Biochemist: The target is a RES domain-containing protein from a Gammaproteobacteria bacterium, or possibly one domain of it: MWHAPVVLLWRLYRQAHGPGLDGAGGLHAAGRWHELGSPVVYFGASAAIVVLEKLAHINPDALPIDLILTRFEADISAEELTDFDGLHDLTQTRARGEQFLKAKNACVLCVPSIVLPEEHNLVFNPLHPDASKLQPVHHRSFTFDGRLLQGHASPASLRGSGAGERARGFGYGCNLT

The starting minibinder is: MGMKDVKSEKDFKELAKRLYYMLEFGASDSEIKKVLGDDATPEDIEEVKKLDLASPSDLQLLKNIVFQ

Here is the predicted structure of the unmutated complex.
């Protein structure tokens, strides 16, 4: 007898705020795959992509000291995003994500990461009937390796201005600021 | 609600919550400016982006920006 494999979902979050599994953040701000007002949770399909996504958004001058990296497992349905050419258009990505959330045909939508499109993020619908199957299975405190931050640590001029430094990308080759 | 419209602790908490999730979802400078209002300077935007809005001390810094 063949069983479908469980979905692995990774999330990096502040301990102070928890993993936010009810998706309440979506009620307060729009994201790439949702409009303002939609409950939603974003996961990475791997630990590496969730770290890279966080690195792309983080201000190195204000690093959280309480990050938690958690792997979740769930026996839930997944929809793969196929034949989509609007990845860089927030209007199109938000509309597609809203379509997924309303349809509830699957619990998670697997989408390309804008930061590294060969990798995937998982758009999780907390209102799907199977959403309660999500279980944390491993977690740990997380700290970025200092080599990932070296491009941001330019002397005083960057620290004094602060402007734009979070926009520089770091990969594993330290080309992020 | 913009920065100049904040008149109470309740208004401040709502603004801070919205800014927190905007930063979590990677909001652009222009999206942040729309929330802060037309009076927000580029310096205000950059200062907000530096804040750790889960930190009580940084929430106090946000109060200083908003109420001063």
């Amino acid at each position: 007898m063949w069983h479908a494999p469980v979905v692995l979902l990774w999330r990096l979050y502040r301990q102070a705020h928890g993993p936010g599994l009810d998706g309440a953040g979506g009620l307060h701000a729009a994201g790439r795959w949702h409009e303002l007002g939609s409950p939603v949770v974003y996961f990475g399909a791997s630990a590496a992509i969730v770290v890279l996504e966080k690195l792309a958004h983080i201000n190195p001058d204000a690093l959280p000291i309480d990050l938690i990296l958690t792997r979740f497992e769930a026996d839930i349905s997944a929809e793969e995003l196929t034949d989509f050419d609007g990845l860089h258009d927030l209007t199109q990505t938000r509309a597609r994500g809203e379509q997924f959330l309303k349809a509830k045909n699957a619990c998670v939508l697997c989408v390309p990461s804008i930061v590294l499109p060969e990798e995937h993020n998982l758009v999780f619908n907390p209102l799907h009937p199977d959403a309660s199957k999500l279980q944390p299975v491993h977690h740990r405190s997380f700290t970025f390796d200092g080599r990932l931050l070296q491009g941001h640590a330019s002397p005083a001029s960057l620290r004094g201005s602060g402007a734009g430094e979070r926009a520089r990308g770091f990969g594993y080759g330290c080309n992020l600021t | 609600m913009g920065m100049k419209d904040v008149k109470s602790e309740k208004d401040f908490k709502e603004l801070a919550k919205r800014l927190y999730y905007m930063l979590e979802f990677g909001a652009s400078d222009s999206e942040i400016k729309k929330v802060l209002g037309d009076d927000a300077t580029p310096e205000d935007i950059e200062e907000v982006k530096k804040l750790d809005l889960a930190s009580p001390s940084d929430l106090q810094l946000l109060k200083n920006i908003v109420f001063q």

Structural biologist: All the structures and outcomes here are computed, from predicted complexes scored at their interfaces, rather than measured.

Biochemist: What does R18W do in the first trial?

Structural biologist: It brings a large predicted loss. Binder Arg18, in helix 1, only grazes target His28, and with tryptophan there the binder has no reliable placement. So slight a contact hardly explains the loss, though a rigid ring may fit poorly where a flexible, charged chain could turn toward water. The starting design remains the current lead.

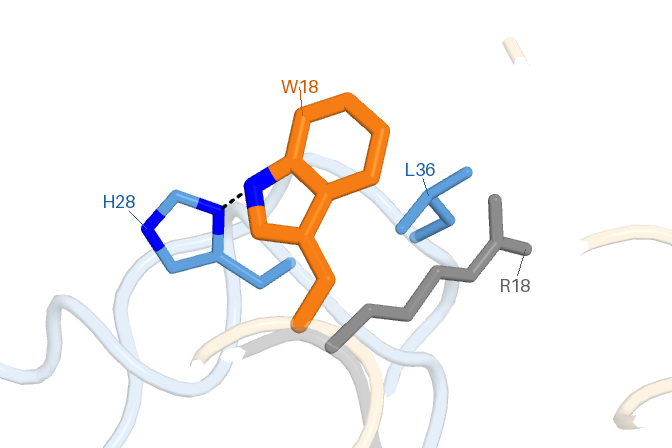
R18W near target His28 and Leu36, with the old side chain gray, the new one orange and target residues blue. Each close-up shows one of several predicted models, with close polar atoms joined by dashes; the text follows the consensus of the predictions, so the two can differ.

Biochemist: What about Y21F together with E31Q?

Structural biologist: That design is expected to be a much weaker binder. Binder Tyr21, in helix 1, lies against target Gly25 and His28, while binder Glu31, in helix 2, forms a salt bridge with target Arg94. One change removes a hydroxyl and the other a negative charge. No convincing complex emerges, and the blame can't be divided.

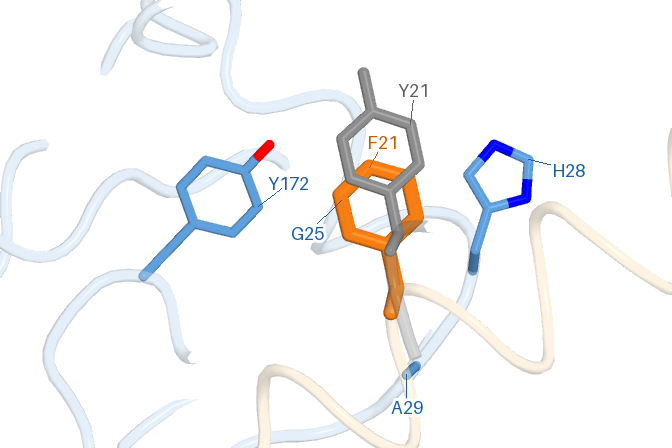
Y21F with target Gly25, His28, Ala29 and Tyr172.

Biochemist: And E31R alone?

Structural biologist: It is computed to be strongly unfavorable, and the binding position becomes uncertain. The binder's acid facing target Arg94 turns into a positive group, presumably replacing attraction with repulsion. Both replacements of binder Glu31 remove its charge, which suggests an acid belongs there.

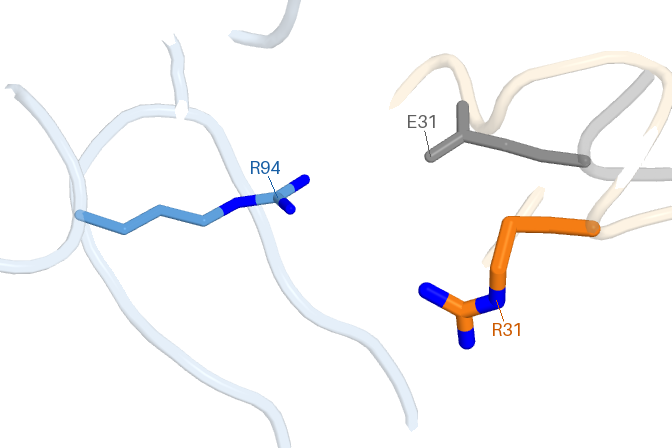
E31R with target Arg94.

Biochemist: Suppose R18W is paired with K50D.

Structural biologist: The pair is far inferior by the score. Binder Lys50, in helix 3, just brushes target Asn59 and Ala62, and aspartate shortens it and reverses its charge. The model cannot place this variant with confidence, but R18W does that on its own, so we learn little about position 50.

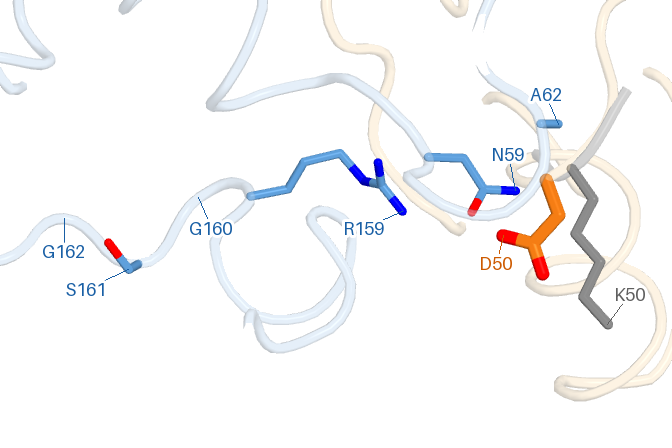
K50D with target Asn59, Ala62 and the stretch from Arg159 to Gly162.

Biochemist: How does Y20Q fare?

Structural biologist: It is predicted to be harmful. Binder Tyr20, in helix 1, both rests against target His17 and hydrogen-bonds to it. Glutamine keeps no lasting contact, the binder shifts, and binder Glu24 loses its salt bridge to target Lys54. I infer that the ring helps seat the helix in a way a flexible amide cannot.

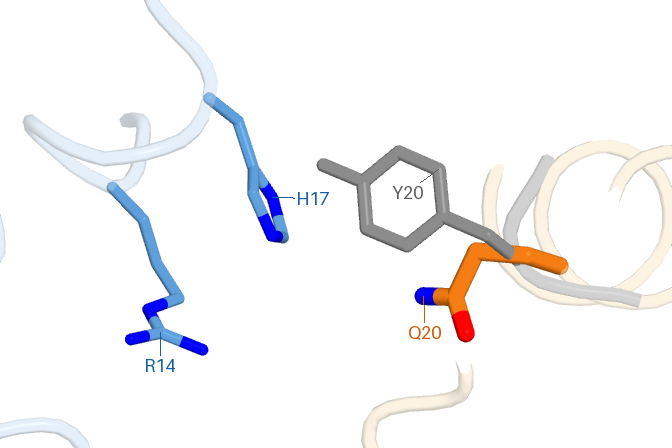
Y20Q with target Arg14 and His17.

Biochemist: What happens with F25W and K50P?

Structural biologist: Together they give a large predicted loss, with no dependable binding arrangement. Binder Phe25, in helix 1, nestles among target Gly25, Gly26, Ala29, Ala30, Gly31, His34 and Tyr42. Glycines and alanines let a flat ring approach the backbone closely, and tryptophan may be too big for that space. However, proline could also distort binder helix 3, so either change might be responsible.

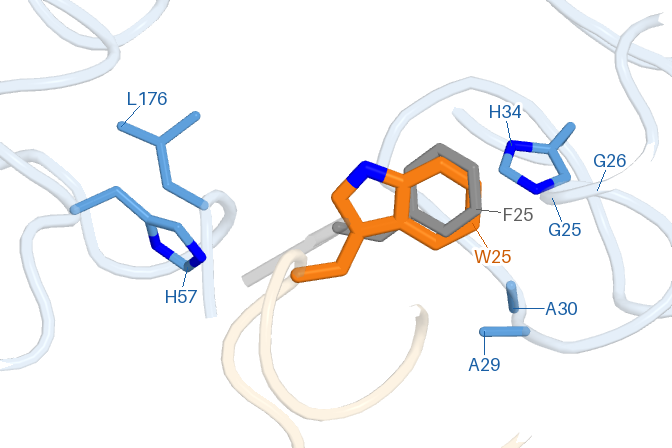
F25W with target Gly25, Gly26, Ala29, Ala30, His34, His57 and Leu176.

Biochemist: How does E14R compare?

Structural biologist: It is a predicted gain, and this design becomes the current lead. Binder Glu14, in helix 1, makes only glancing contact with target His28, and the arginine has no persistent partner. Elsewhere, binder Lys50 settles against target Ala62, while the salt bridge from binder Glu24 to target Lys54 drops out. These contacts don't clearly explain the gain, which may be an indirect effect of the altered charge.

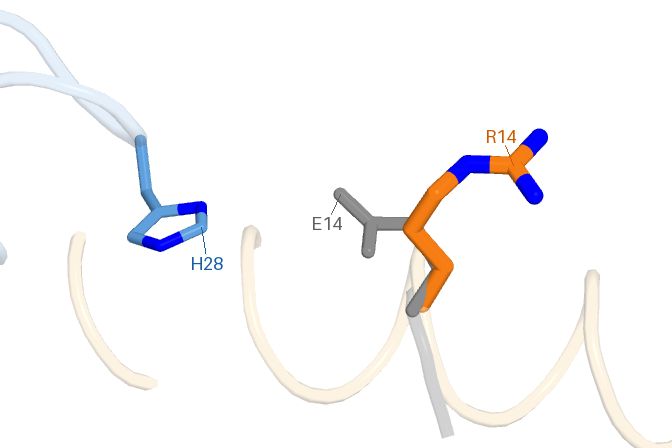
E14R with target His28.

Biochemist: With that carried forward, what does F25L do?

Structural biologist: The variant is expected to bind much more weakly, and its placement is unreliable. Leucine is still hydrophobic, but it lacks the broad, flat face that binder Phe25 presents to the target's glycine-rich patch, His34 and Tyr42. Since this is a lone change, it suggests that shape matters here as well as hydrophobicity.

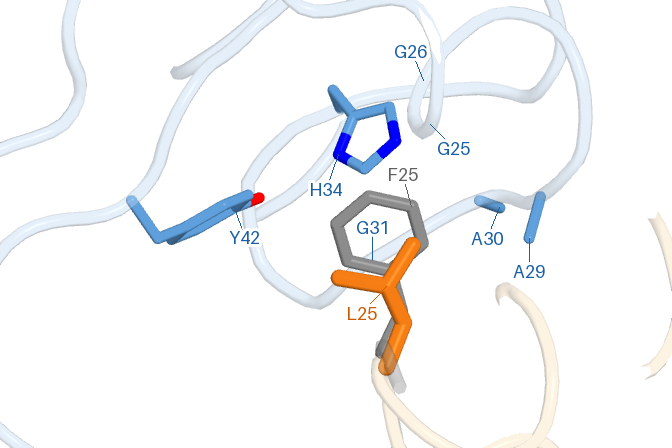
F25L with target Gly25, Gly26, Ala29, Ala30, Gly31, His34 and Tyr42.

Biochemist: And F25I combined with A54I?

Structural biologist: That is computed to be highly unfavorable, again without a credible complex. Isoleucine replaces both the ring at binder position 25 and binder Ala54, a loop residue lying against target His17. Losing the ring could suffice, judging by F25L, but the effect of A54I is not isolated.

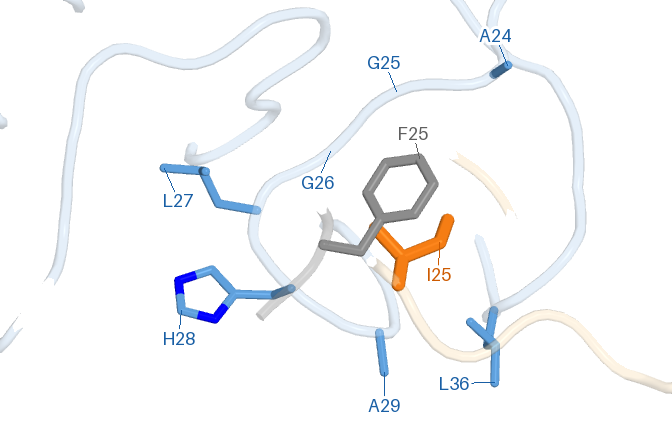
F25I with target residues Ala24 through Ala29 and Leu36.

Biochemist: What about A54L by itself?

Structural biologist: It is superior by the score and joins E14R in the current lead. Binder Leu54 leans on target His17, just as the alanine does. The partner is unchanged, so the likely benefit is that a longer nonpolar side chain covers the histidine ring more fully.

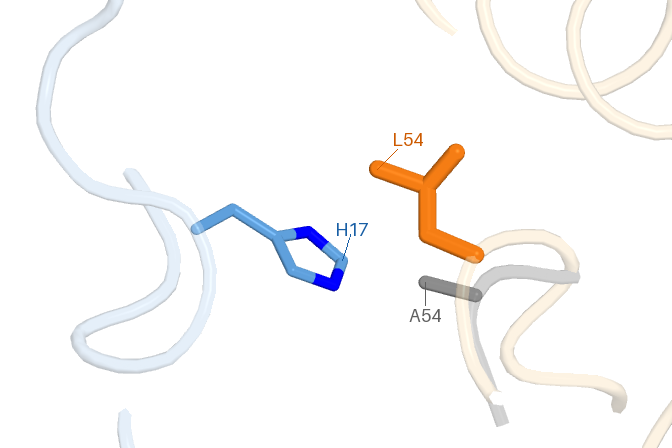
A54L with target His17.

Biochemist: How does R18W behave in this background?

Structural biologist: It is predicted to be very harmful here too. Binder Arg18 only skims target His28 and Ala29, yet the tryptophan variant has no trustworthy position on the target. Evidently a lightly touching residue is not necessarily free to vary, although the contacts don't reveal why.

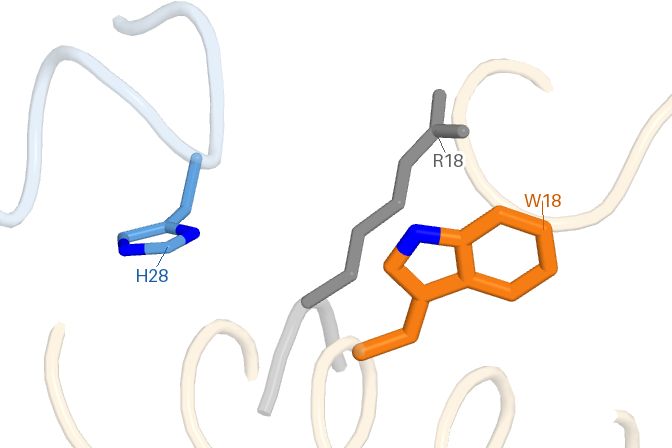
R18W near target His28, with the variant laid onto the earlier design's pose.

Biochemist: What comes of L51M with L54P?

Structural biologist: A large predicted loss. Binder position 51, in a loop, makes no sustained target contact as leucine or methionine. Proline at binder position 54 gives up the leucine's contact with target His17 and also restricts the loop backbone. That makes L54P the likelier cause, though L51M could affect the binder's own fold.

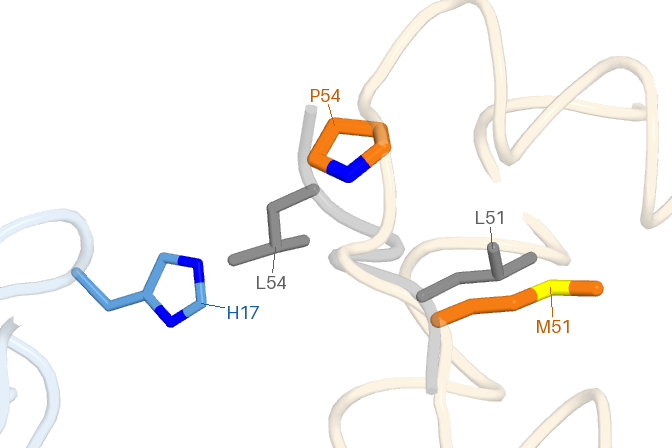
L54P and L51M with target His17.

Biochemist: And K17W together with F25Y?

Structural biologist: This design is expected to be a stronger binder, and both changes enter the current lead. In helix 1, binder Lys17 rests on target His28, whereas tryptophan reaches target His17 as well. Binder Tyr25 retains most of the phenylalanine's packing and adds a hydrogen bond to the backbone of target Gly26.

The surroundings adjust too. Binder Tyr21 gains a hydrogen bond to target His17, while binder Tyr20 and Asp52 lose theirs. Binder Lys49 makes a backbone hydrogen bond with target Asn59, binder Leu54 reaches target Arg14, and binder Lys50 leaves target Ala62. Wider ring contact and a polar anchor are both plausible benefits, but neither change can take the credit alone.

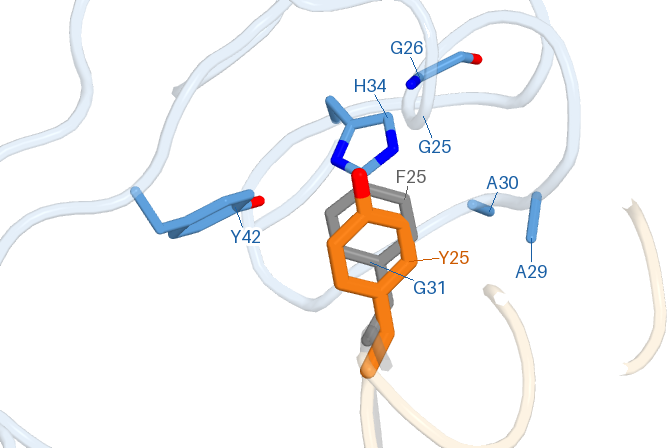
F25Y with target Gly25, Gly26, Ala29, Ala30, Gly31, His34 and Tyr42.

Biochemist: What is the effect of D52E?

Structural biologist: It is far inferior by the score. Binder Asp52, in a loop, forms a salt bridge with target Arg14. Glutamate instead makes a backbone hydrogen bond with that residue and pairs with target Lys54, and the whole binder shifts. Binder Glu24, which is paired with target Lys54 again in the current lead, switches to target Arg11.

Binder Tyr20 gains a hydrogen bond to target His17, and binder Tyr25 gains one to the backbone of target Gly25. But target His17 loses its packing with binder Trp17 and its hydrogen bond with binder Tyr21. One extra methylene seems enough to redirect the acid, and the new contacts apparently don't compensate.

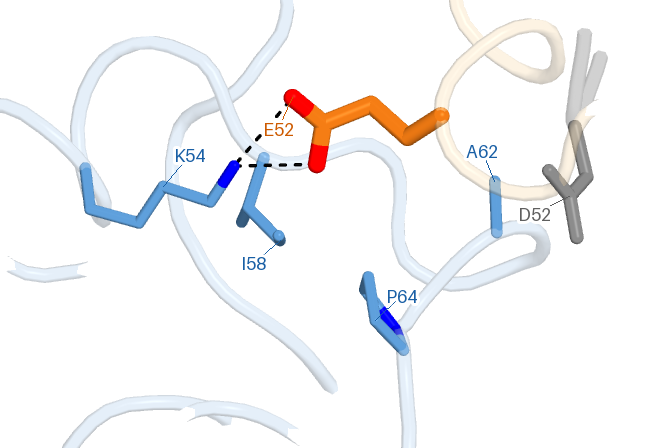
D52E with target Lys54, Ile58, Ala62 and Pro64, with the old binder laid onto the new pose.

Biochemist: How about W17Y and M22L?

Structural biologist: They are computed to be unfavorable. Tyrosine at binder position 17 keeps the contact with target His28 but misses target His17. Nearby in helix 1, binder Leu22 sits against target Ala29, which the methionine only brushes. The smaller ring's shorter reach may explain the loss, though the two changes aren't separated.

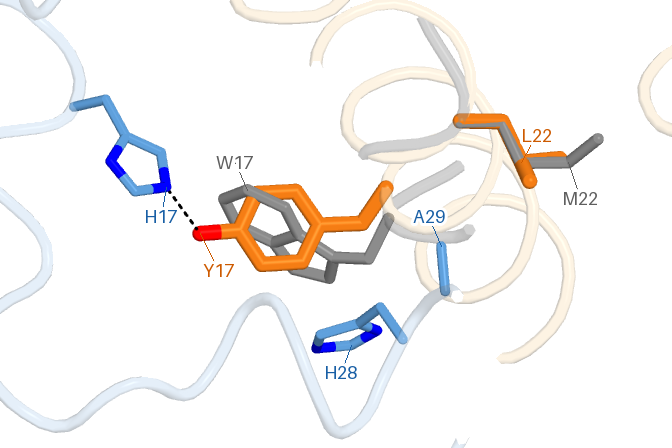
W17Y and M22L with target His17, His28 and Ala29.

Biochemist: What do Y25Q and D52E do together?

Structural biologist: They produce a large predicted loss, and no well-defined complex. Glutamine can hydrogen-bond, but it lacks the ring that binder Tyr25 lays on the target's glycine-rich patch. Binder Asp52, the partner of target Arg14, is lengthened as well. D52E is already very costly alone, so this trial can't establish what glutamine costs.

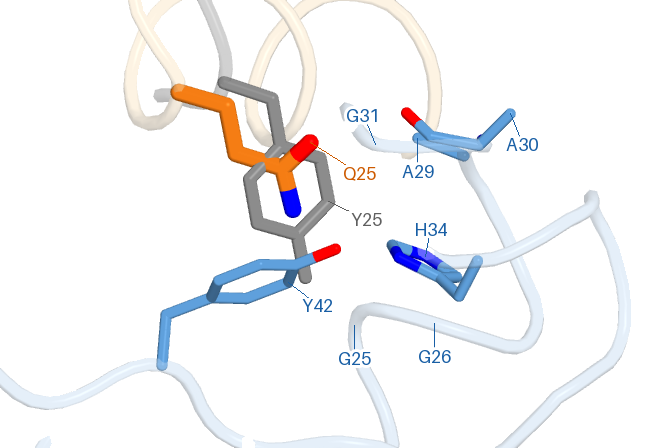
Y25Q with target Gly25, Gly26, Ala29, Ala30, Gly31, His34 and Tyr42.

Biochemist: And K49G?

Structural biologist: It is predicted to be strongly harmful. Binder Lys49, in helix 3, has a backbone hydrogen bond with target Asn59, while glycine holds no stable contact and the binder moves. Binder Tyr25 picks up target Ala30, and binder Leu53 makes a backbone hydrogen bond with target His17. However, binder Tyr21 loses its hydrogen bond to that histidine, and binder Leu54 leaves target Arg14 and Ala16. Glycine's flexibility may loosen the helix and the loop after it.

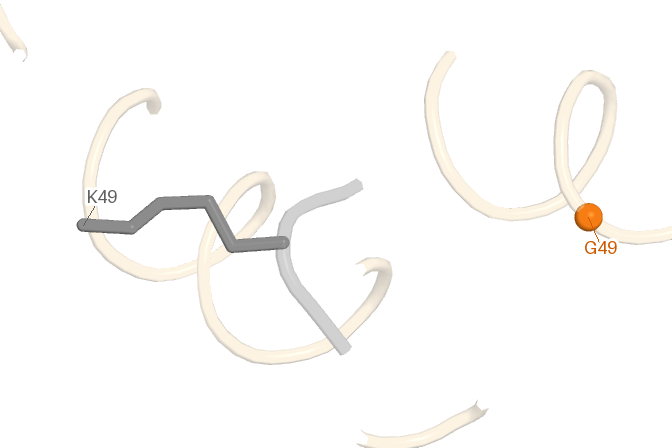
K49G, with the old binder laid onto the new pose and no target residue close enough to be drawn.

Biochemist: Which design is best overall?

Structural biologist: The one carrying E14R, K17W, F25Y and A54L. It is far superior to the start by the score, and its interface is predicted with confidence: MGMKDVKSEKDFKRLAWRLYYMLEYGASDSEIKKVLGDDATPEDIEEVKKLDLLSPSDLQLLKNIVFQ

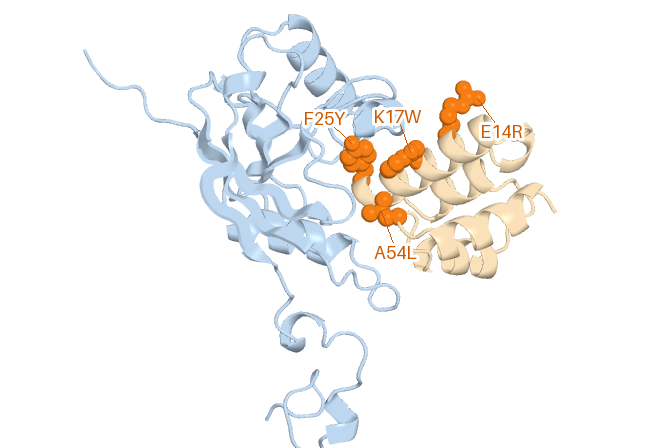
The whole final complex, with the target pale blue, the binder pale orange and the side chains that differ from the start as orange spheres.

Biochemist: What does this target want from a binder?

Structural biologist: The predictions favor an aromatic face on binder helix 1. Position 25 suits phenylalanine or tyrosine, lying on the target's glycine-rich patch beside His34 and Tyr42, with tyrosine also bonding to the Gly26 backbone. Binder Trp17 and Tyr21 span target His17 and His28, while binder Tyr20 and the nonpolar Leu54 further cover target His17.

Around these, the favored design places acids opposite the target's positive residues: binder Glu24 with target Lys54, binder Glu31 with target Arg94, and the short binder Asp52 with target Arg14. Binder Lys49 holds the backbone hydrogen bond with target Asn59, and binder Lys50 rests on target Asp61. Arginine is preferred over glutamate at binder position 14, for unclear reasons.

In the binder, the predictions argue against tryptophan at 18, glutamine at 20, leucine at 25, arginine at 31, glycine at 49 and glutamate at 52. Tryptophan, isoleucine or glutamine at 25 and proline at 50 or 54 are also suspect, though each appears only alongside another change.